# Nanobody mutations against a cyanobacterial anti-sigma factor antagonist

The target was an anti-sigma factor antagonist from Cyanophyceae.

Target sequence: MIKVIELSGILDGTQVDAFHQQIGEALETGASVILVDLEKVTFMDSSGLGALASAHKKVRAAGKRLSFCSIGEQVKILFELTSMDQVFEVFPNREAFDQTVLSGAVS

Starting nanobody, numbered sequentially along the chain: QVQLQESGGGLVQAGGSLRLSCKASGIIFSEYLMTWYRQAPGKERELVALITSDGYTYTVDSVKGRFTISRDNVQNTVYLEMNNLKPEDTAVYYCNALNSRIFEQYWGQGTQVTVSS

Predicted structure:
């Protein structure tokens, strides 16, 4: 089961608790893959980055897959400057994720 | 003017411990994500650990369980506690400060860590 979480606007400390609750609920309801869609996120600060890294750790500890897609330029630069682009699985868009994950699931 | 000053490096035997410090001046320290990188001879600079302004930490797998990053926002200092050191940890260790809102970034001059076998 794939759960998509769509975030929007400014990803900062004010969104951390809500995001972590969405991650927890996805795992509780049996998601095996969680996709965080960042298409509508225009800005992310270090608290937002920390929230994503915490979710990544939690989902991996549960033996599940966490992926991101559609990051904007500001988010891309933040991932690169912190080297988290080498840690996170990031797809250019939703279609690329679907092709990779759904083709693997079918075979 | 902004300064990041690393200290605490040196020569240590394998299995030993060191504590690196990086003291910052000229920034609002609590607004910066702090990172330790290292660069061994002939290799590219690589991430070791980072700590966000709100205290989340990440350490790379190669040092997980041996290295701990922490920060003191009163003393404007980030630390790297290195335990059970191995010869492959030999490198120049660099402190980095990043303000993620404006992408303002600063580097220290580095401190040498040498681990003998």

All structures and binding effects described here were computed, and however plausible, none was measured.

## S100I

The S100I mutation in CDR3 underperformed in silico against the starting design, which remained the template (the best design so far). The binder's Ser100 had touched the target's Asp45 and Ser46 and hydrogen-bonded to the Ser46 backbone. Isoleucine kept both neighbours and reached Leu78, but it has no hydroxyl, and the lost hydrogen bond probably outweighed the added nonpolar contact.

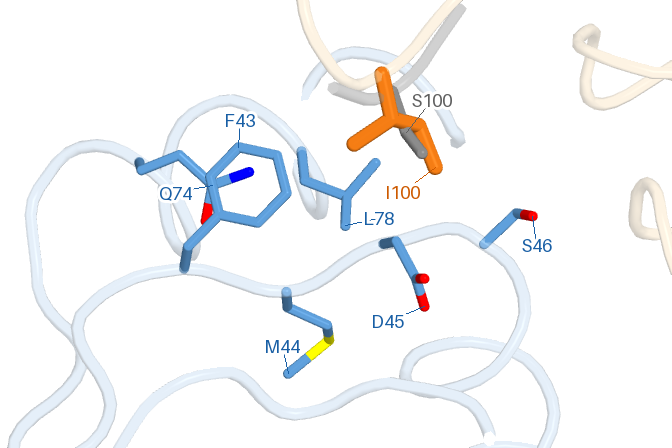
S100I near target Phe43, Met44, Asp45, Ser46, Gln74 and Leu78, with the old side chain in gray, the new one in orange and target residues in blue. Only one of the repeated predictions is pictured each time, with dashes for its possible hydrogen bonds; the text follows the consensus of the predictions, so the two can differ.

## S53T

In CDR2, S53T gave a predicted gain and became the template. Serine had made a hydrogen bond to the target's Ser46. Threonine preserved it, added one involving the backbone and nestled against the same residue. Its extra methyl group may have improved the fit while holding the hydroxyl in place.

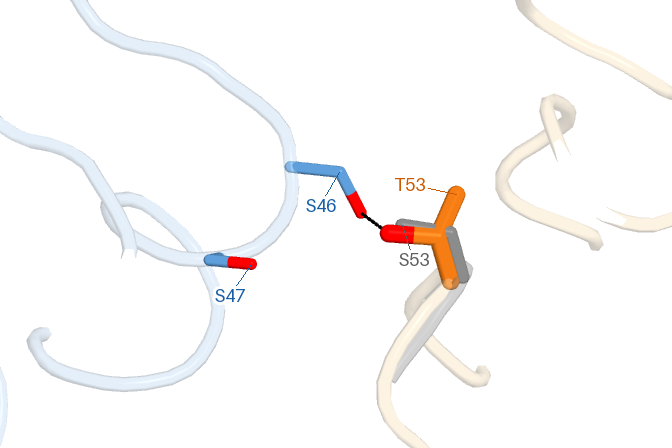
S53T beside target Ser46 and Ser47.

## D54G

The calculation strongly disfavored D54G, and the template was kept. Asp54 of CDR2 had rested against the target's helical Ser47 and hydrogen-bonded to it. With glycine, the nanobody could not be placed reliably. Removing the side chain presumably cost an anchor and may also have loosened the loop.

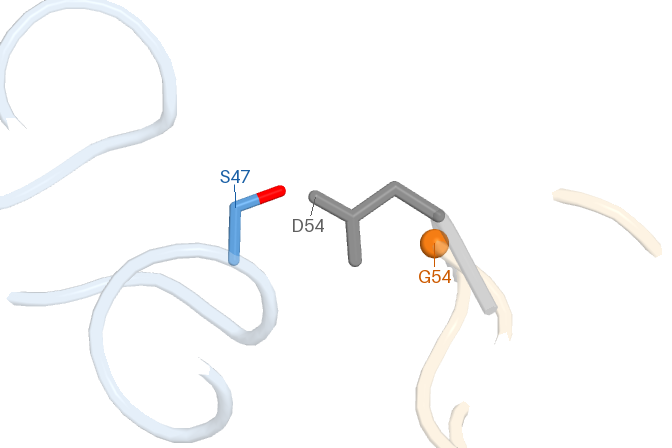
D54G next to target Ser47.

## D54E

D54E was inferior to the template by the score and was dropped. Glutamate retained both the contact and the hydrogen bond with the target's Ser47, but the backbone hydrogen bond between binder Thr57 and target Lys57 disappeared. The longer side chain may have displaced CDR2 as it accommodated the same partner.

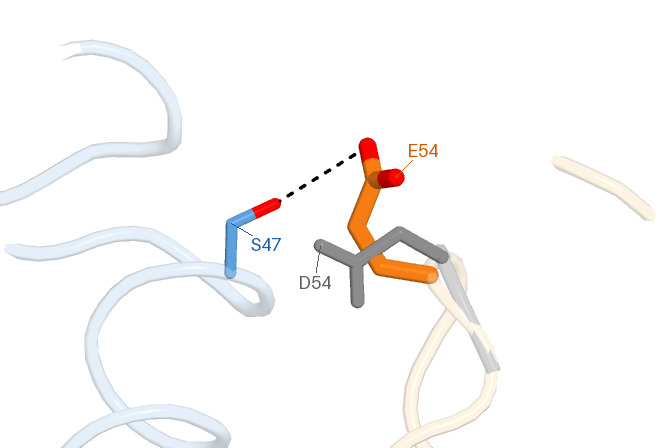
D54E beside target Ser47.

## L33V and D54T

Together, L33V and D54T produced a large predicted loss, leaving the template unchanged. Leu33 of CDR1 had leaned on the target's Thr82, while Asp54 had bonded to Ser47. The variant yielded no trustworthy binding arrangement. Both replacements branch close to the backbone and might reach their partners poorly, but their effects could not be separated.

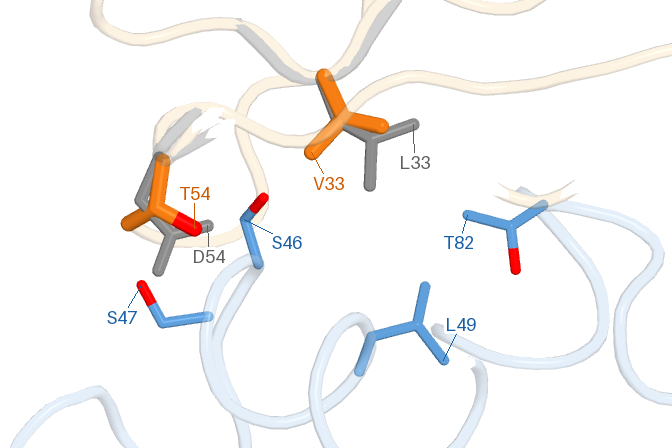
L33V and D54T, with the variant laid onto the earlier design's pose, near target Ser46, Ser47, Leu49 and Thr82.

## L50F and D54N

The CDR2 pair L50F and D54N was about level with the template in silico and was not adopted. Phenylalanine kept the leucine's contact with the target's Met84 and added Leu49. Asparagine still touched Ser47 but lost the hydrogen bond, and binder Tyr58 gained a contact with target Lys57. Extra packing may have offset the missing bond, or each mutation may have mattered little.

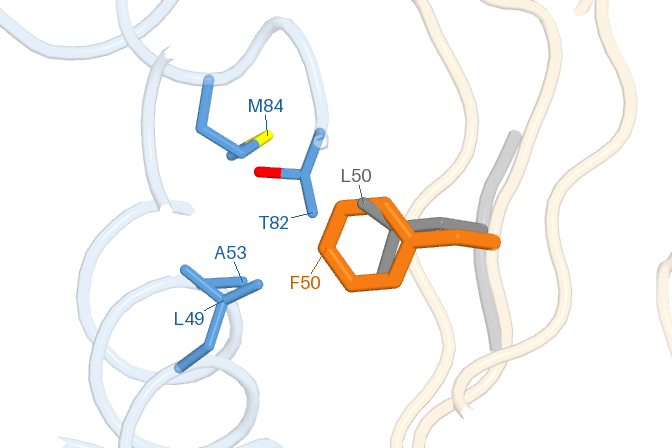
L50F among target Leu49, Ala53, Thr82 and Met84.

## S100Y

S100Y was expected to hurt binding and was set aside. Tyrosine lay against the target's Asp45 and Ser46 without reproducing serine's hydrogen bond to the Ser46 backbone. In CDR2, Tyr56 gained a contact with target Ala53 and a bond to the Ser54 backbone, while Thr57 lost its bond to Lys57. Taken with S100I, this suggested that position 100 needed a hydroxyl close to the main chain.

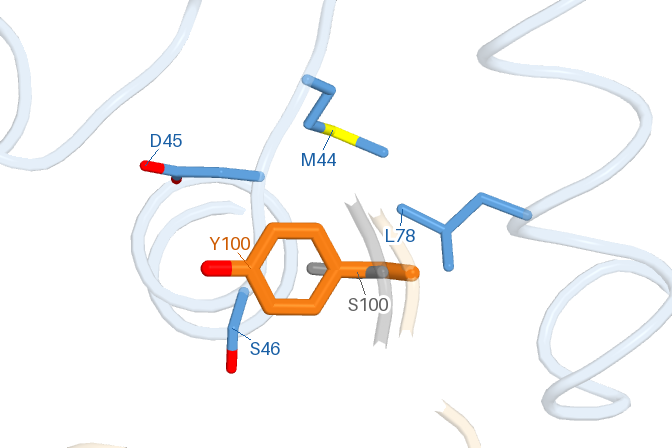
S100Y near target Met44, Asp45, Ser46 and Leu78.

## T52A

A large predicted loss followed T52A, so the template stood. Thr52 of CDR2 had touched the target's Ser46, and the alanine variant had no dependable placement on the target. That modest contact hardly explained so large an effect. Threonine may also have supported the loop carrying Thr53 and Asp54.

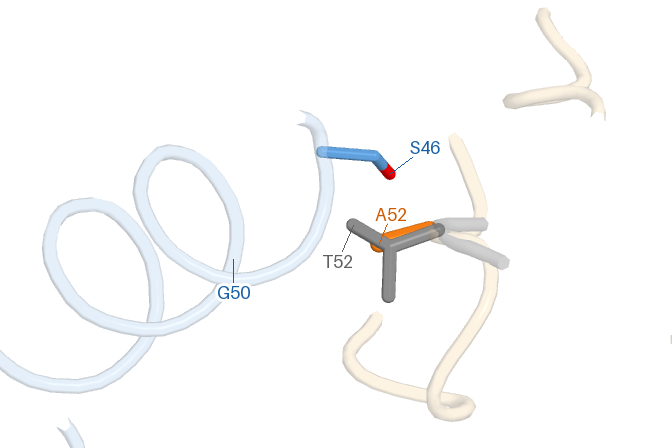
T52A near target Ser46 and Gly50.

## F103E

F103E was disfavored by the calculation and discarded. The CDR3 phenylalanine had covered the target's Gln74, Ile77, Leu78 and Leu81, a mostly hydrophobic helical surface. Glutamate only grazed Gln74 and Ile77, and binder Thr57 lost its backbone bond to target Lys57. A carboxylate, which is costly to strip of water, was probably a poor substitute for a ring on this patch.

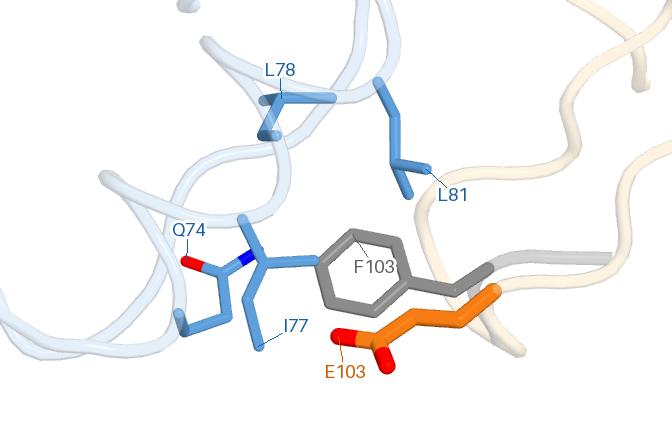
F103E facing target Gln74, Ile77, Leu78 and Leu81.

## L33Q

L33Q was far inferior by the score and did not replace the template. Leucine had supplied a CDR1 contact with the target's Thr82, whereas glutamine left the position of the whole nanobody uncertain. A polar amide may have been ill suited to a space that leucine filled without needing hydrogen-bond partners.

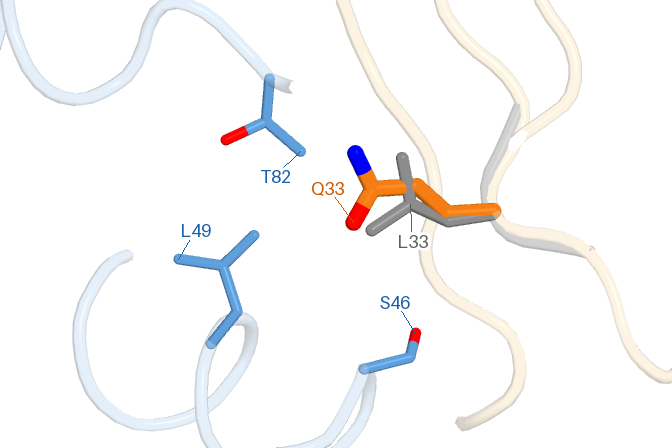
L33Q, with the variant laid onto the earlier design's pose, near target Ser46, Leu49 and Thr82.

## Y58Q

Y58Q underperformed badly in silico and was not retained. Tyr58 of CDR2 had lain against the target's Met84 and Val87, and no credible complex emerged with glutamine. These nonpolar residues likely needed a hydrophobic partner, which a flexible amide could not provide.

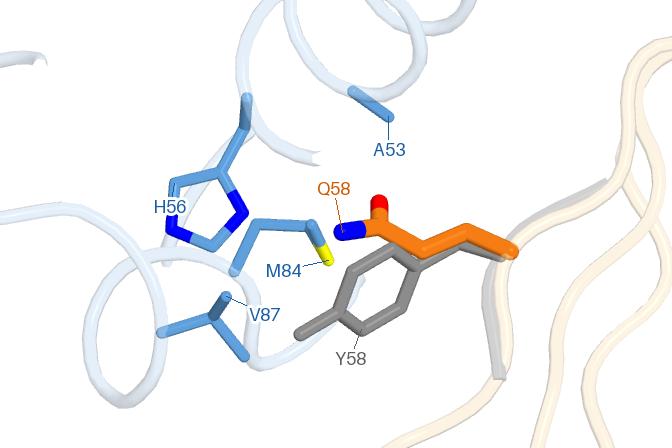
Y58Q, with the variant laid onto the earlier design's pose, near target Ala53, His56, Met84 and Val87.

## Y58F

Y58F was favored by the calculation and joined S53T in the template. Phenylalanine met the same target residues as tyrosine, Met84 and Val87, so the contacts alone did not explain the gain. One possibility is that removing the hydroxyl spared the cost of burying a polar group.

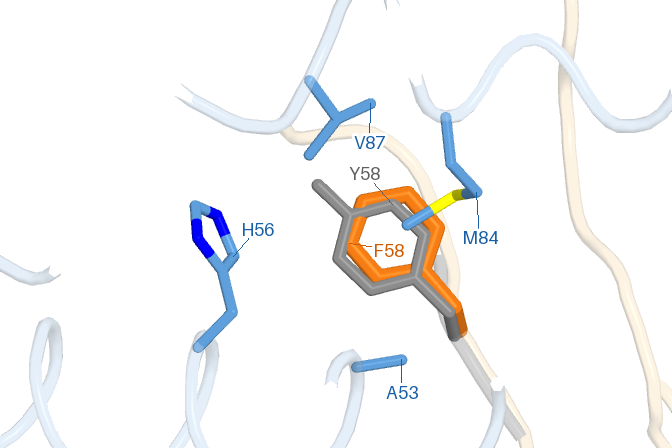
Y58F beside target Ala53, His56, Met84 and Val87.

## L33Q with Phe58 present

Introduced into the updated template, L33Q again gave a large predicted loss and was dropped. Leu33 had still been touching the target's Thr82, and the glutamine variant once more lacked a reliable placement. Phe58 evidently did not compensate for losing this leucine.

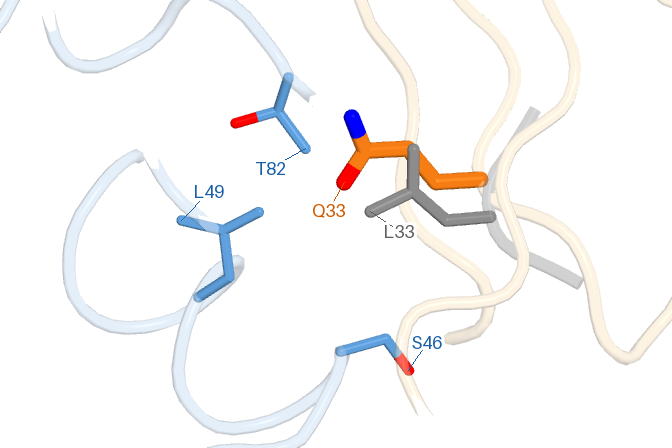
L33Q near target Ser46, Leu49 and Thr82.

## L33R and L98V

The combination of L33R and L98V was expected to hurt binding severely, and the template was retained. Leu33 and the CDR3 residue Leu98 had contacted the target's Thr82 and Leu81, respectively. The variant docked differently: Arg33 touched Ile10 and formed salt bridges with Asp12 and Asp45, while Val98 only brushed Asp12 and Thr14. The new charge pairs apparently did not make up for the original fit, although neither mutation could be blamed alone.

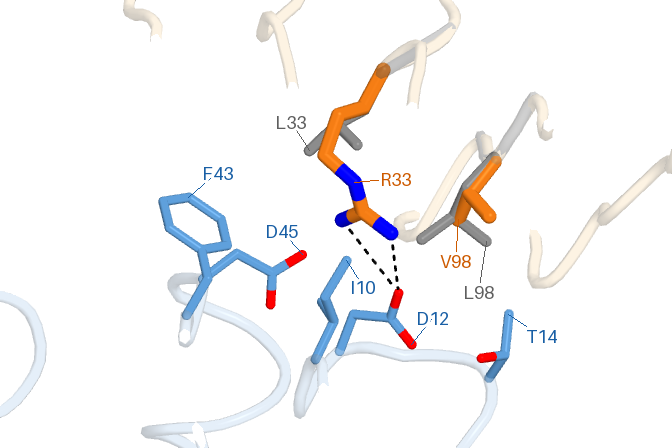
L33R and L98V, with the old binder laid onto the new pose, near target Ile10, Asp12, Thr14, Phe43 and Asp45.

## F58I

F58I brought no appreciable predicted change, so phenylalanine stayed. Isoleucine kept the contacts with the target's Met84 and Val87 and added Ala53 and Phe88. Elsewhere, binder Leu50 moved from Met84 to Thr82, Thr57 gained a hydrogen bond to target Lys57, and Thr52 lost touch with Ser46. Binder Lys64 also approached the like-charged Arg60 of the target. These shifts may have cancelled out, and the result suggested that hydrophobicity mattered more at position 58 than aromaticity.

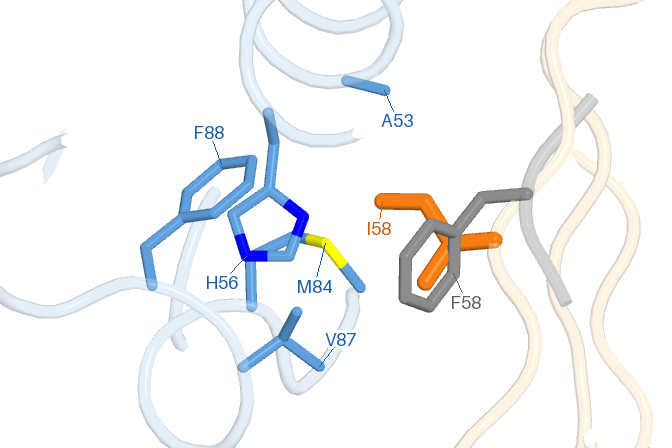
F58I among target Ala53, His56, Met84, Val87 and Phe88.

## R101P

R101P in CDR3 was strongly disfavored by the calculation and left the template as it was. Arginine had rested on the target's Phe43 and formed a salt bridge with Asp45, both loop residues. Proline made only a glancing contact with Phe43, and binder Ser100 no longer sat snugly against Ser46. Besides removing the charge and reach of arginine, proline may have distorted the CDR3 backbone.

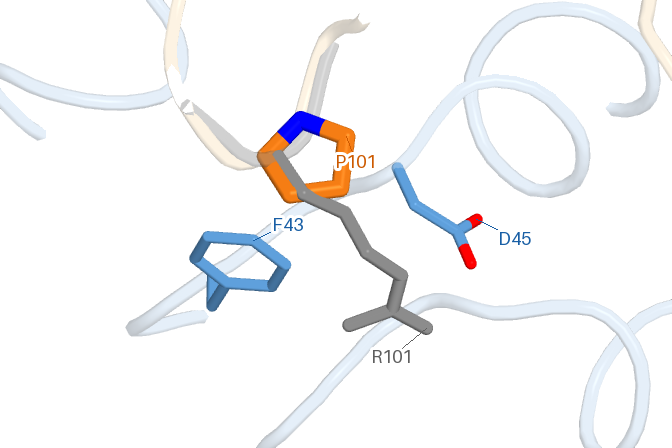
R101P beside target Phe43 and Asp45.

## Y56V and S100T

The variant carrying Y56V and S100T outperformed the template in silico and replaced it. In CDR2, Tyr56 had touched the target's Val16, His20, Gly50 and Ser54, of which valine kept only Gly50. Thr100 preserved serine's hydrogen bond and contact with Ser46, giving up Asp45 and reaching Leu78. Binder Thr52 lost its contact with Ser46. Threonine plausibly combined the hydroxyl of serine with the nonpolar contact seen for isoleucine, but the gain could be assigned only to the pair.

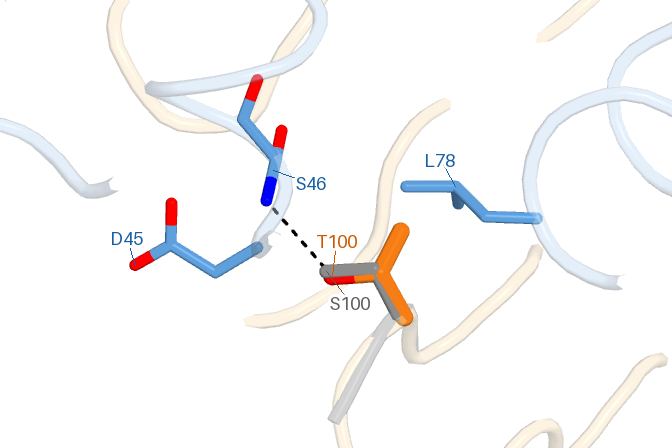
S100T near target Asp45, Ser46 and Leu78.

## The resulting design

The best design carried S53T, Y56V, Y58F and S100T. It was far superior to the starting nanobody by the score, and its interface was predicted with confidence.

Final sequence: QVQLQESGGGLVQAGGSLRLSCKASGIIFSEYLMTWYRQAPGKERELVALITTDGVTFTVDSVKGRFTISRDNVQNTVYLEMNNLKPEDTAVYYCNALNTRIFEQYWGQGTQVTVSS

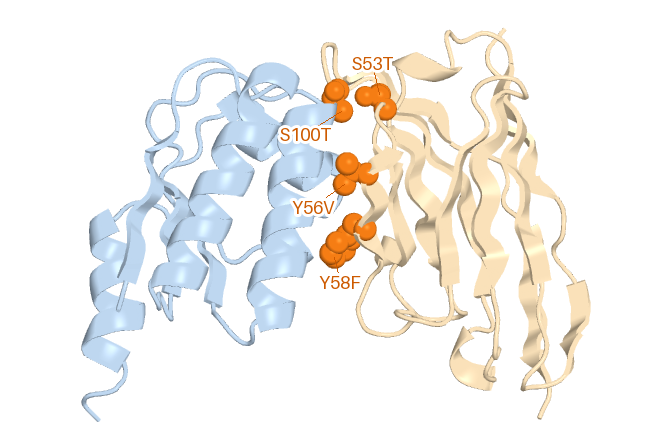
The final complex, with the target in pale blue, the binder in pale orange and side chains that differ from the start as orange spheres.

## What the target asks of a binder

Around the target's Ser46 and Ser47, the predictions favored short hydrogen-bonding side chains: threonine at binder position 53, aspartate at 54, and serine or threonine at 100. Thr52 appeared worth keeping even without its direct contact. The target's more hydrophobic surface was best met by nonpolar residues, with Leu33 on Thr82, Leu50 on Met84, Leu98 on Leu81, phenylalanine or isoleucine at 58 on Met84 and Val87, and Phe103 across Ile77, Leu78 and Leu81. Valine sufficed at 56, at least alongside Thr100.

Arg101 covered the target's Phe43 in the final model. The framework also contributed, though no mutation tested it: Tyr37 hydrogen-bonded to Ser83 and the Leu81 backbone, Leu47 touched Ser83, and Asp61 paired with Arg60.

The calculations argued against glutamine at binder positions 33 and 58, glutamate at 103, glycine or glutamate at 54, alanine at 52, isoleucine or tyrosine at 100, and proline at 101. The mutations they favored left the hydrogen bonds to Ser46 and Ser47 intact and kept the hydrophobic surface covered.